# Mutating a minibinder against a bacterial aldolase

The target is a bacterial aldolase.

Target sequence: MPYDSFPLPFNADRTSLGCWIKTPSSIAVELAARTGFGYLCLDMQHGLVTKEDLVPLLTAARPEAARTLVRVPSNETGIIGWALDAGATGVIVPMVNSAAEAQAAVAACRYSPVGIRSVGPTRAATIYGPAYVDQVIERVQCLPMIETTSALHALDDILSVEGVDAIYVGPSDLSTSLGLGPGNHDGEAPFDEALATIVAACQRHGVVPGIHANTALAVRRFEQGFKIVTIVEDLGSLNTSFAGALNEFADHQ

Starting binder: MLSEEEKEKEGREAMLKYLDDIPELIERRLRRAKPKNASPEEKKEFLDKIENELKEFLEKTKENASLEEAKEFLKKLRKEAEEFIEKHR

Predicted complex (target, then binder):
């Protein structure tokens, strides 16, 4: 039985555009995978994806989606290990506010002696082969989210952690932490300066900067220097399409 | 069901395929570590060394290394990269 190649890590030399998956729909995942995004992310934190959904949804993404991330609900060893054993190629870990928390997230992704992940990659080894365990340290990606002023204050320390090769900005929590309320606040100095600070620090540390965005902001995030950019969500696409269909007919009535 | 011999063959093939990517993975690690006391020429020479060692390993084993031989070779390359980074920190 041929095994799949584990994808290369994200690279600062080119931009990866992603699709966020909030629904537990294998059909939505199959369609998104066939579209050709650079990655998919299954969202267990604020999406409707549960632990039980991971294997069916990761199965539906193959073979078309090489990079399949899971945003775990929290920085906990058990759920991170489960997502990776299920076959995710990396995790996005919310609310990382210190080097110690970043170290814990990385350790949860790696086997002894350089981590604390328990060995049992049931589906991952089925897909990537019996050499999966040997590849983990170079292949599996741990993306701490930078989404608070505490994380900004600890930014250089977080980016110095071995195994933090990419990060992921959460604009809504970041803006809220800055006192601006949720959402994107382009044009407001505290928000614009925070994003610029993050990108510059990532460049100094050789870390790939990522961000949650949308279709309208994709080009701007690319121009700002982000290289991992989520540009669309399955649930948001459905909502836009349904509303758009009704609006197209509105003048006819 | 796979026999033990078939499992060994598939594991070996997966590891050899992974080894083909190692020079690029090491290059990415050097970009992150930014060994500041290494010139661009020194980095290139090191990466060329890694690629040549991989080529020699595959030729010596006639691209038929056992899984254990491939794992030991991987550990060797990892150690060389760590030593290069530390030497030029």
């Amino acid at each position: 039985m041929p095994y799949d190649s584990f994808p290369l890590p994200f690279n600062a030399d080119r931009t990866s555009l992603g699709c966020w998956i909030k629904t537990p729909s294998s059909i939505a995942v199959e369609l998104a995978a066939r579209t050709g995004f650079g990655y998919l992310c299954l969202d267990m934190q604020h999406g409707l994806v549960t632990k039980e959904d991971l294997v069916p949804l990761l199965t539906a993404a193959r073979p078309e989606a090489a990079r399949t991330l899971v945003r775990v609900p929290s920085n906990e060893t058990g759920i991170i290990g489960w997502a990776l054993d299920a076959g995710a190629t990396g995790v996005i870990v919310p609310m990382v506010n210190s080097a110690a928390e970043a170290q814990a997230a990385v350790a949860a992704c790696r086997y002894s002696p350089v981590g604390i992940r328990s060995v049992g990659p049931t589906r991952a080894a089925t897909i990537y082969g019996p050499a999966y365990v040997d590849q983990v340290i170079e292949r599996v990606q741990c993306l701490p989210m930078i989404e608070t002023t505490s994380a900004l204050h600890a930014l250089d320390d977080i980016l110095s952690v071995e195994g933090v090769d990419a990060i992921y900005v959460g604009p809504s929590d970041l803006s809220t932490s800055l006192g601006l309320g949720p959402g994107n606040h382009d044009g407001e100095a505290p928000f614009d300066e925070a994003l610029a600070t993050i990108v510059a620090a990532c460049q100094r540390h050789g870390v790939v900067p990522g961000i949650h965005a949308n279709t309208a902001l994709a080009v701007r995030r690319f121009e700002q220097g982000f290289k991992i950019v989520t540009i669309v969500e399955d649930l948001g696409s459905l909502n836009t399409s349904f509303a758009g269909a009704l609006n197209e007919f509105a003048d006819h009535q | 069901m796979l026999s033990e011999e078939e499992k060994e063959k598939e594991g070996r093939e997966a590891m050899l395929k992974y080894l083909d990517d190692i020079p690029e993975l090491i290059e990415r690690r050097l970009r992150r570590a930014k060994p500041k006391n290494a010139s661009p020429e020194e980095k290139k020479e090191f990466l060329d060394k890694i690629e040549n060692e991989l080529k020699e390993f595959l030729e010596k084993t006639k691209e038929n290394a056992s899984l254990e031989e491939a794992k030991e070779f991987l550990k060797k390359l990892r150690k060389e990269a760590e030593e290069f980074i530390e030497k030029h920190r």

All structures and outcomes here are computed, and none is measured.

## K7→E

K7→E leaves predicted binding about where it was. Neither lysine nor glutamate at this helix 1 position keeps a steady contact with the target, which probably explains why reversing the charge matters so little. K7 stays.

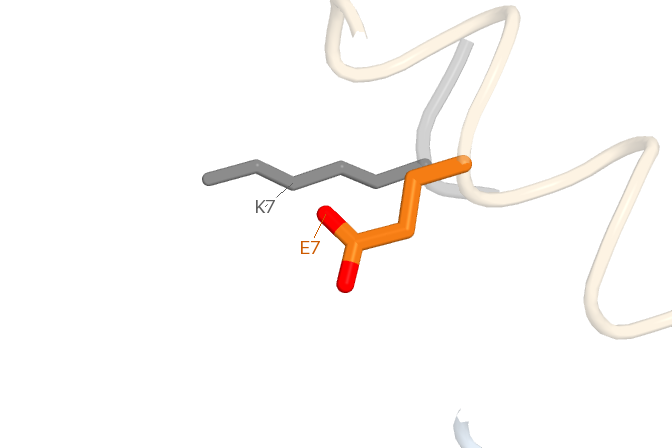
K7→E, with no target residue near enough to draw; close-ups show the old side chain in gray, the new one in orange and target residues in blue. In every panel, a dashed line is a polar contact in that particular model; the text counts only contacts that most of the models share.

## K34→M

This variant underperforms the starting design in silico, so it is dropped. The binder's K34 sits in a loop and only grazes target Q203, R204 and G206. With methionine, the binder can no longer be placed with confidence. Such light contacts don't explain the loss, though a hydrophobic side chain may be a poor fit for this polar edge.

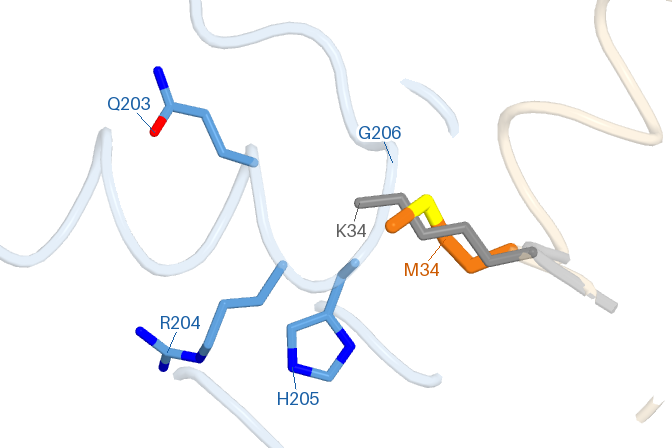
K34→M beside target Q203, R204, H205 and G206.

## M15→F

M15→F makes no real difference in silico. In helix 1, methionine rests against target A131 and D134, and phenylalanine covers the same two residues. A ring alone seems to add nothing, and M15 remains.

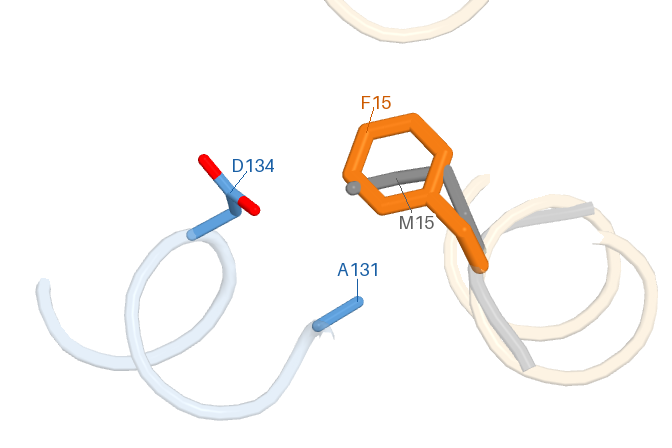
M15→F with target A131 and D134.

## D21→Y

D21→Y is predicted to destabilize the complex. The helix 1 aspartate lies against target L8 and R139 and forms a salt bridge with the arginine. The tyrosine variant has no reliable pose, but a bulky, neutral ring cannot supply that charge pairing, which is a likely cause. D21 is kept.

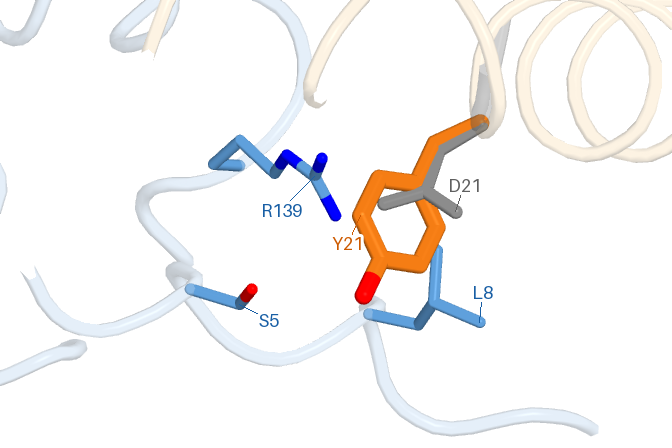
D21→Y, overlaid on the earlier design's pose, with target S5, L8 and R139.

## R32→E

Glutamate here underperforms in silico and is discarded. From helix 1, the binder's R32 donates hydrogen bonds to the backbone of target L159, V161, V164 and H205, pairs with D165 and touches V207. The variant's placement is uncertain. Presumably a carboxylate, which cannot donate those bonds, is also repelled by D165.

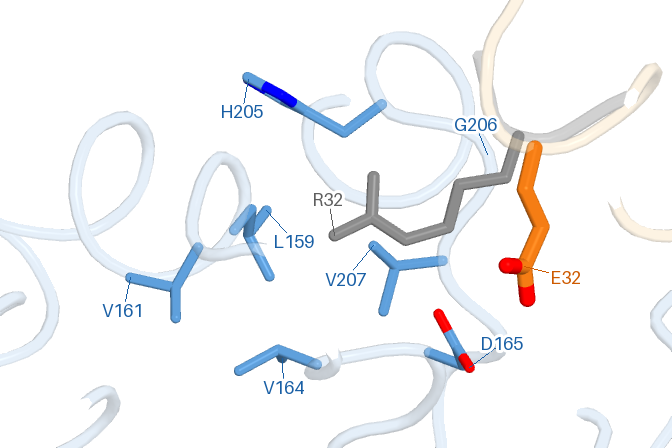
R32→E, overlaid on the earlier design's pose, with target L159, V161, V164, D165 and H205 to V207.

## R78→H

The prediction for R78→H is a less stable complex, so arginine stays. R78 reaches from helix 3 to hydrogen-bond with the backbone of target D134 and form a salt bridge with E138. Histidine yields no trustworthy pose. Being shorter and mostly neutral, it may lose both interactions without offering much in return.

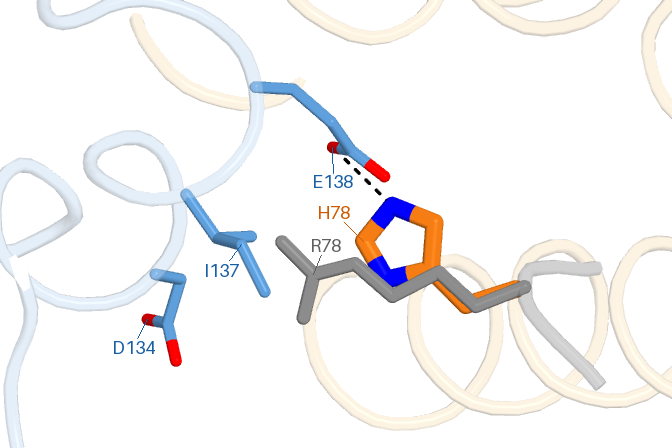
R78→H near target D134, I137 and E138.

## A14→P

A14→P performs about as well as the starting design in silico. Both residues sit against target Y3. Proline often strains a helix, but no clear penalty appears at this spot in helix 1. The mutation is not carried forward.

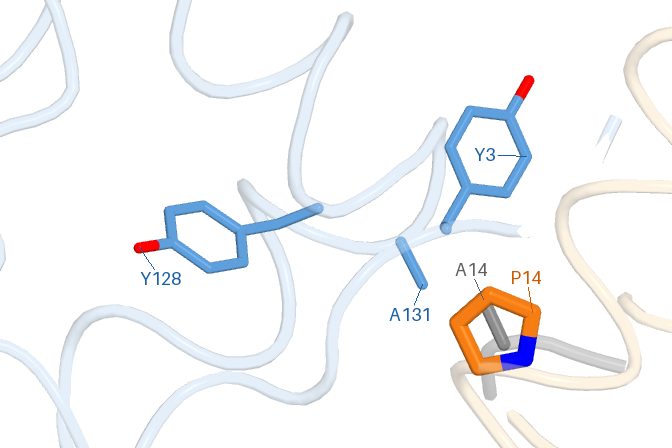
A14→P with target Y3, Y128 and A131.

## M15→Y

M15→Y is predicted to stabilize the complex and becomes the best design so far. Tyrosine keeps methionine's packing on target A131 and D134 and adds a hydrogen bond to D134. Elsewhere, binder A14 gains contact with target P130, while binder K71 loses its packing and salt bridge with D134. Since phenylalanine made no difference, the hydroxyl is the likely source of the gain.

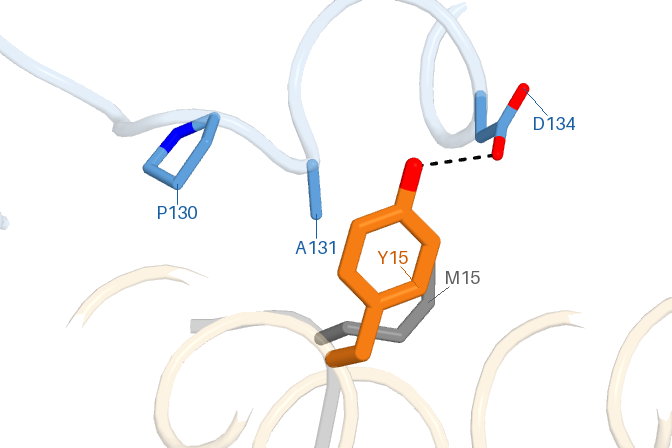
M15→Y with target P130, A131 and D134.

## R78→Y

On the Y15 background, R78→Y is roughly neutral in silico and is not adopted. Tyrosine gives up arginine's bonds to target D134 and E138 and leans on E138 instead.

Other contacts shift too. Binder E24 gains a hydrogen bond to target N11 and a salt bridge with target R14, while binder E27 comes close to the like-charged target D13. Binder Y18 loses its bond to E138, and binder R28 loses its bond to P9 and its packing on N11. These changes may cancel out, and the larger ring may compensate in a way histidine could not.

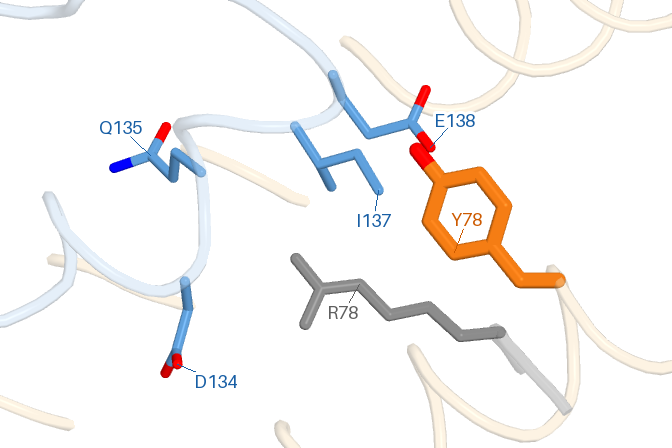
R78→Y with target D134, Q135, I137 and E138.

## K34→N

Predicted stability hardly moves with K34→N, and lysine is retained. In the best design so far, K34 hydrogen-bonds to the backbone of target R204 and touches H205, whereas asparagine makes no lasting contact. Those interactions therefore look dispensable. Taken with the methionine result, this suggests that polarity matters more than charge in this loop.

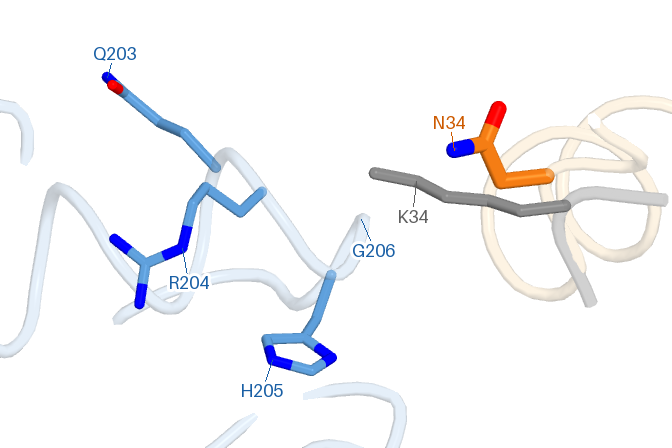
K34→N beside target Q203, R204, H205 and G206.

## Y15→K

Y15→K underperforms by a wide margin in silico, so Y15 stays. Tyrosine packs against target A131 and D134 and bonds to the latter, while the lysine variant cannot be docked convincingly. Lysine could in principle pair with D134, but a flexible, charged chain is probably a poor cover for the small nonpolar surface of A131.

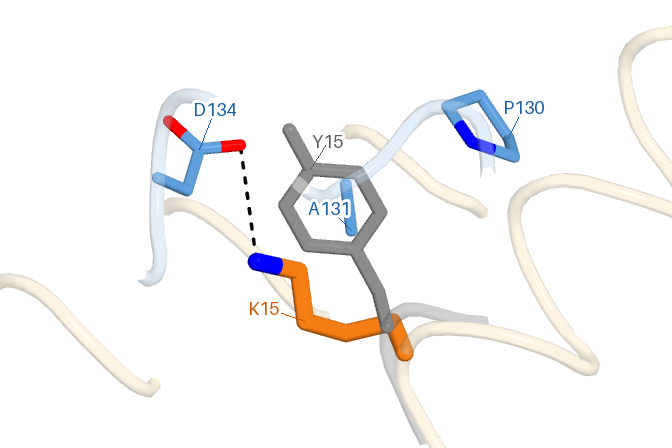
Y15→K with target P130, A131 and D134.

## R28→L

Leucine outperforms arginine in silico, and the design carrying Y15 and L28 becomes the best so far. In helix 1, R28 hydrogen-bonds to the backbone of target P9 and F10 and lies against P9 and N11. Leucine keeps only the packing. A compact hydrophobic side chain plausibly suits the proline ring better, and exposed hydrogen bonds can be worth little when water competes for them.

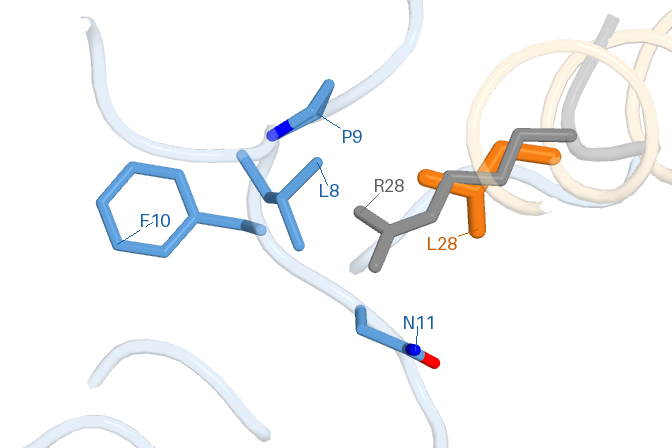
R28→L with target L8, P9, F10 and N11.

## Y15→W

Y15→W is predicted to destabilize the complex and is set aside. Tryptophan still covers target A131 and D134, but the hydrogen bond to D134 disappears. Binder Y18 picks up contact with D134, and binder E10 loses a hydrogen bond to target Y3. As with phenylalanine, aromatic bulk seems unable to stand in for a well-placed hydroxyl.

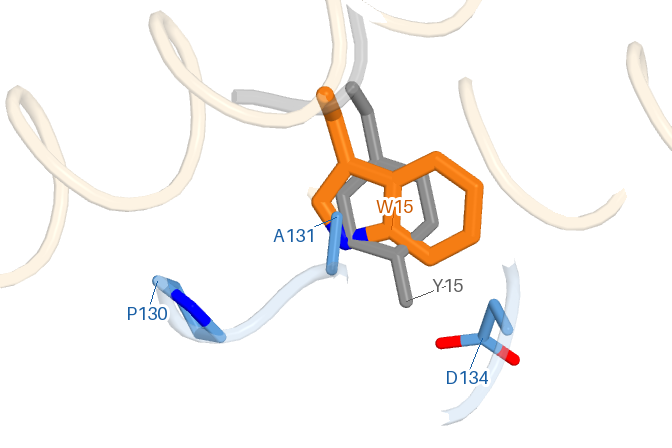
Y15→W with target P130, A131 and D134.

## R32→Y

A large predicted destabilization follows R32→Y, so arginine is kept. Tyrosine rests on target D165 and V208, with none of arginine's backbone hydrogen bonds and no salt bridge. Binder E10 also loses its bond to the backbone of target M1, and binder Y18 its packing on R139. Together with the glutamate variant, this points to a site that needs a positively charged hydrogen-bond donor.

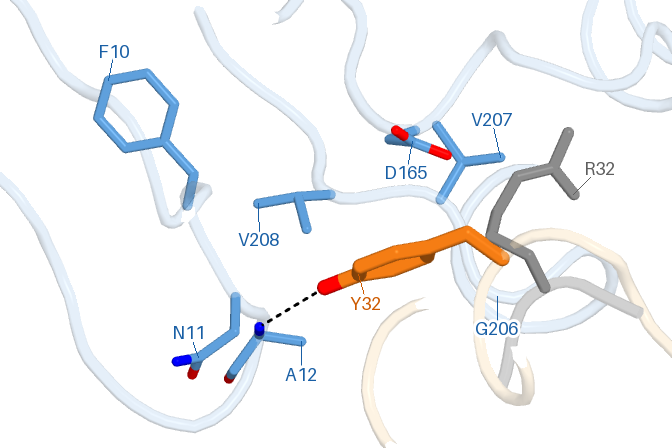
R32→Y with target F10 to A12, D165 and G206 to V208.

## Y18→H

Y18→H outperforms the best design so far in silico and is carried forward. The helix 1 tyrosine packs against target Q135 and R139 and hydrogen-bonds to E138. Histidine packs against all three and bonds to both E138 and R139. Its smaller ring can donate and accept through separate nitrogens, which likely suits these neighboring opposite charges.

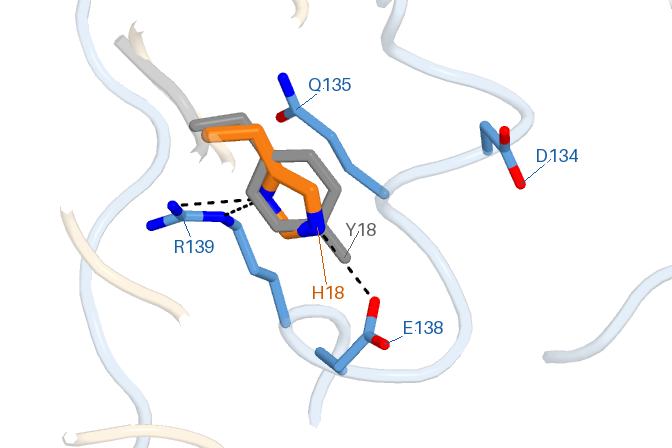
Y18→H with target D134, Q135, E138 and R139.

## What the predictions favor against this aldolase

The best design overall is M15→Y + Y18→H + R28→L. It far outperforms the starting binder in silico, and its interface is modelled with confidence.

Final binder: MLSEEEKEKEGREAYLKHLDDIPELIELRLRRAKPKNASPEEKKEFLDKIENELKEFLEKTKENASLEEAKEFLKKLRKEAEEFIEKHR

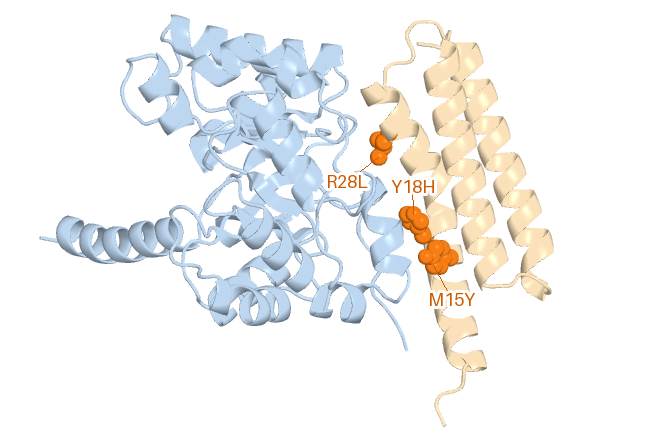
The final complex, with the target in pale blue, the binder in pale orange and side chains that differ from the start as orange spheres.

Binder helix 1 carries most of the interface. The predictions favor tyrosine at 15 to cover target A131 and bond to D134, histidine at 18 between E138 and R139, and aspartate at 21 to pair with R139. They prefer leucine at 28 against target P9, alongside the untested binder L25, which packs on L8 and P9.

Arginine is favored at binder position 32, where the final model retains the salt bridge to target D165, though not the earlier backbone bonds. From helix 3, R78 pairs with target D134 and E138, but tyrosine does about as well. Binder positions 7 and 14 tolerate the substitutions tried, and 34 appears to prefer a polar residue.

On these predictions, avoid lysine or tryptophan at binder position 15, tyrosine at 21, glutamate or tyrosine at 32, methionine at 34 and histidine at 78.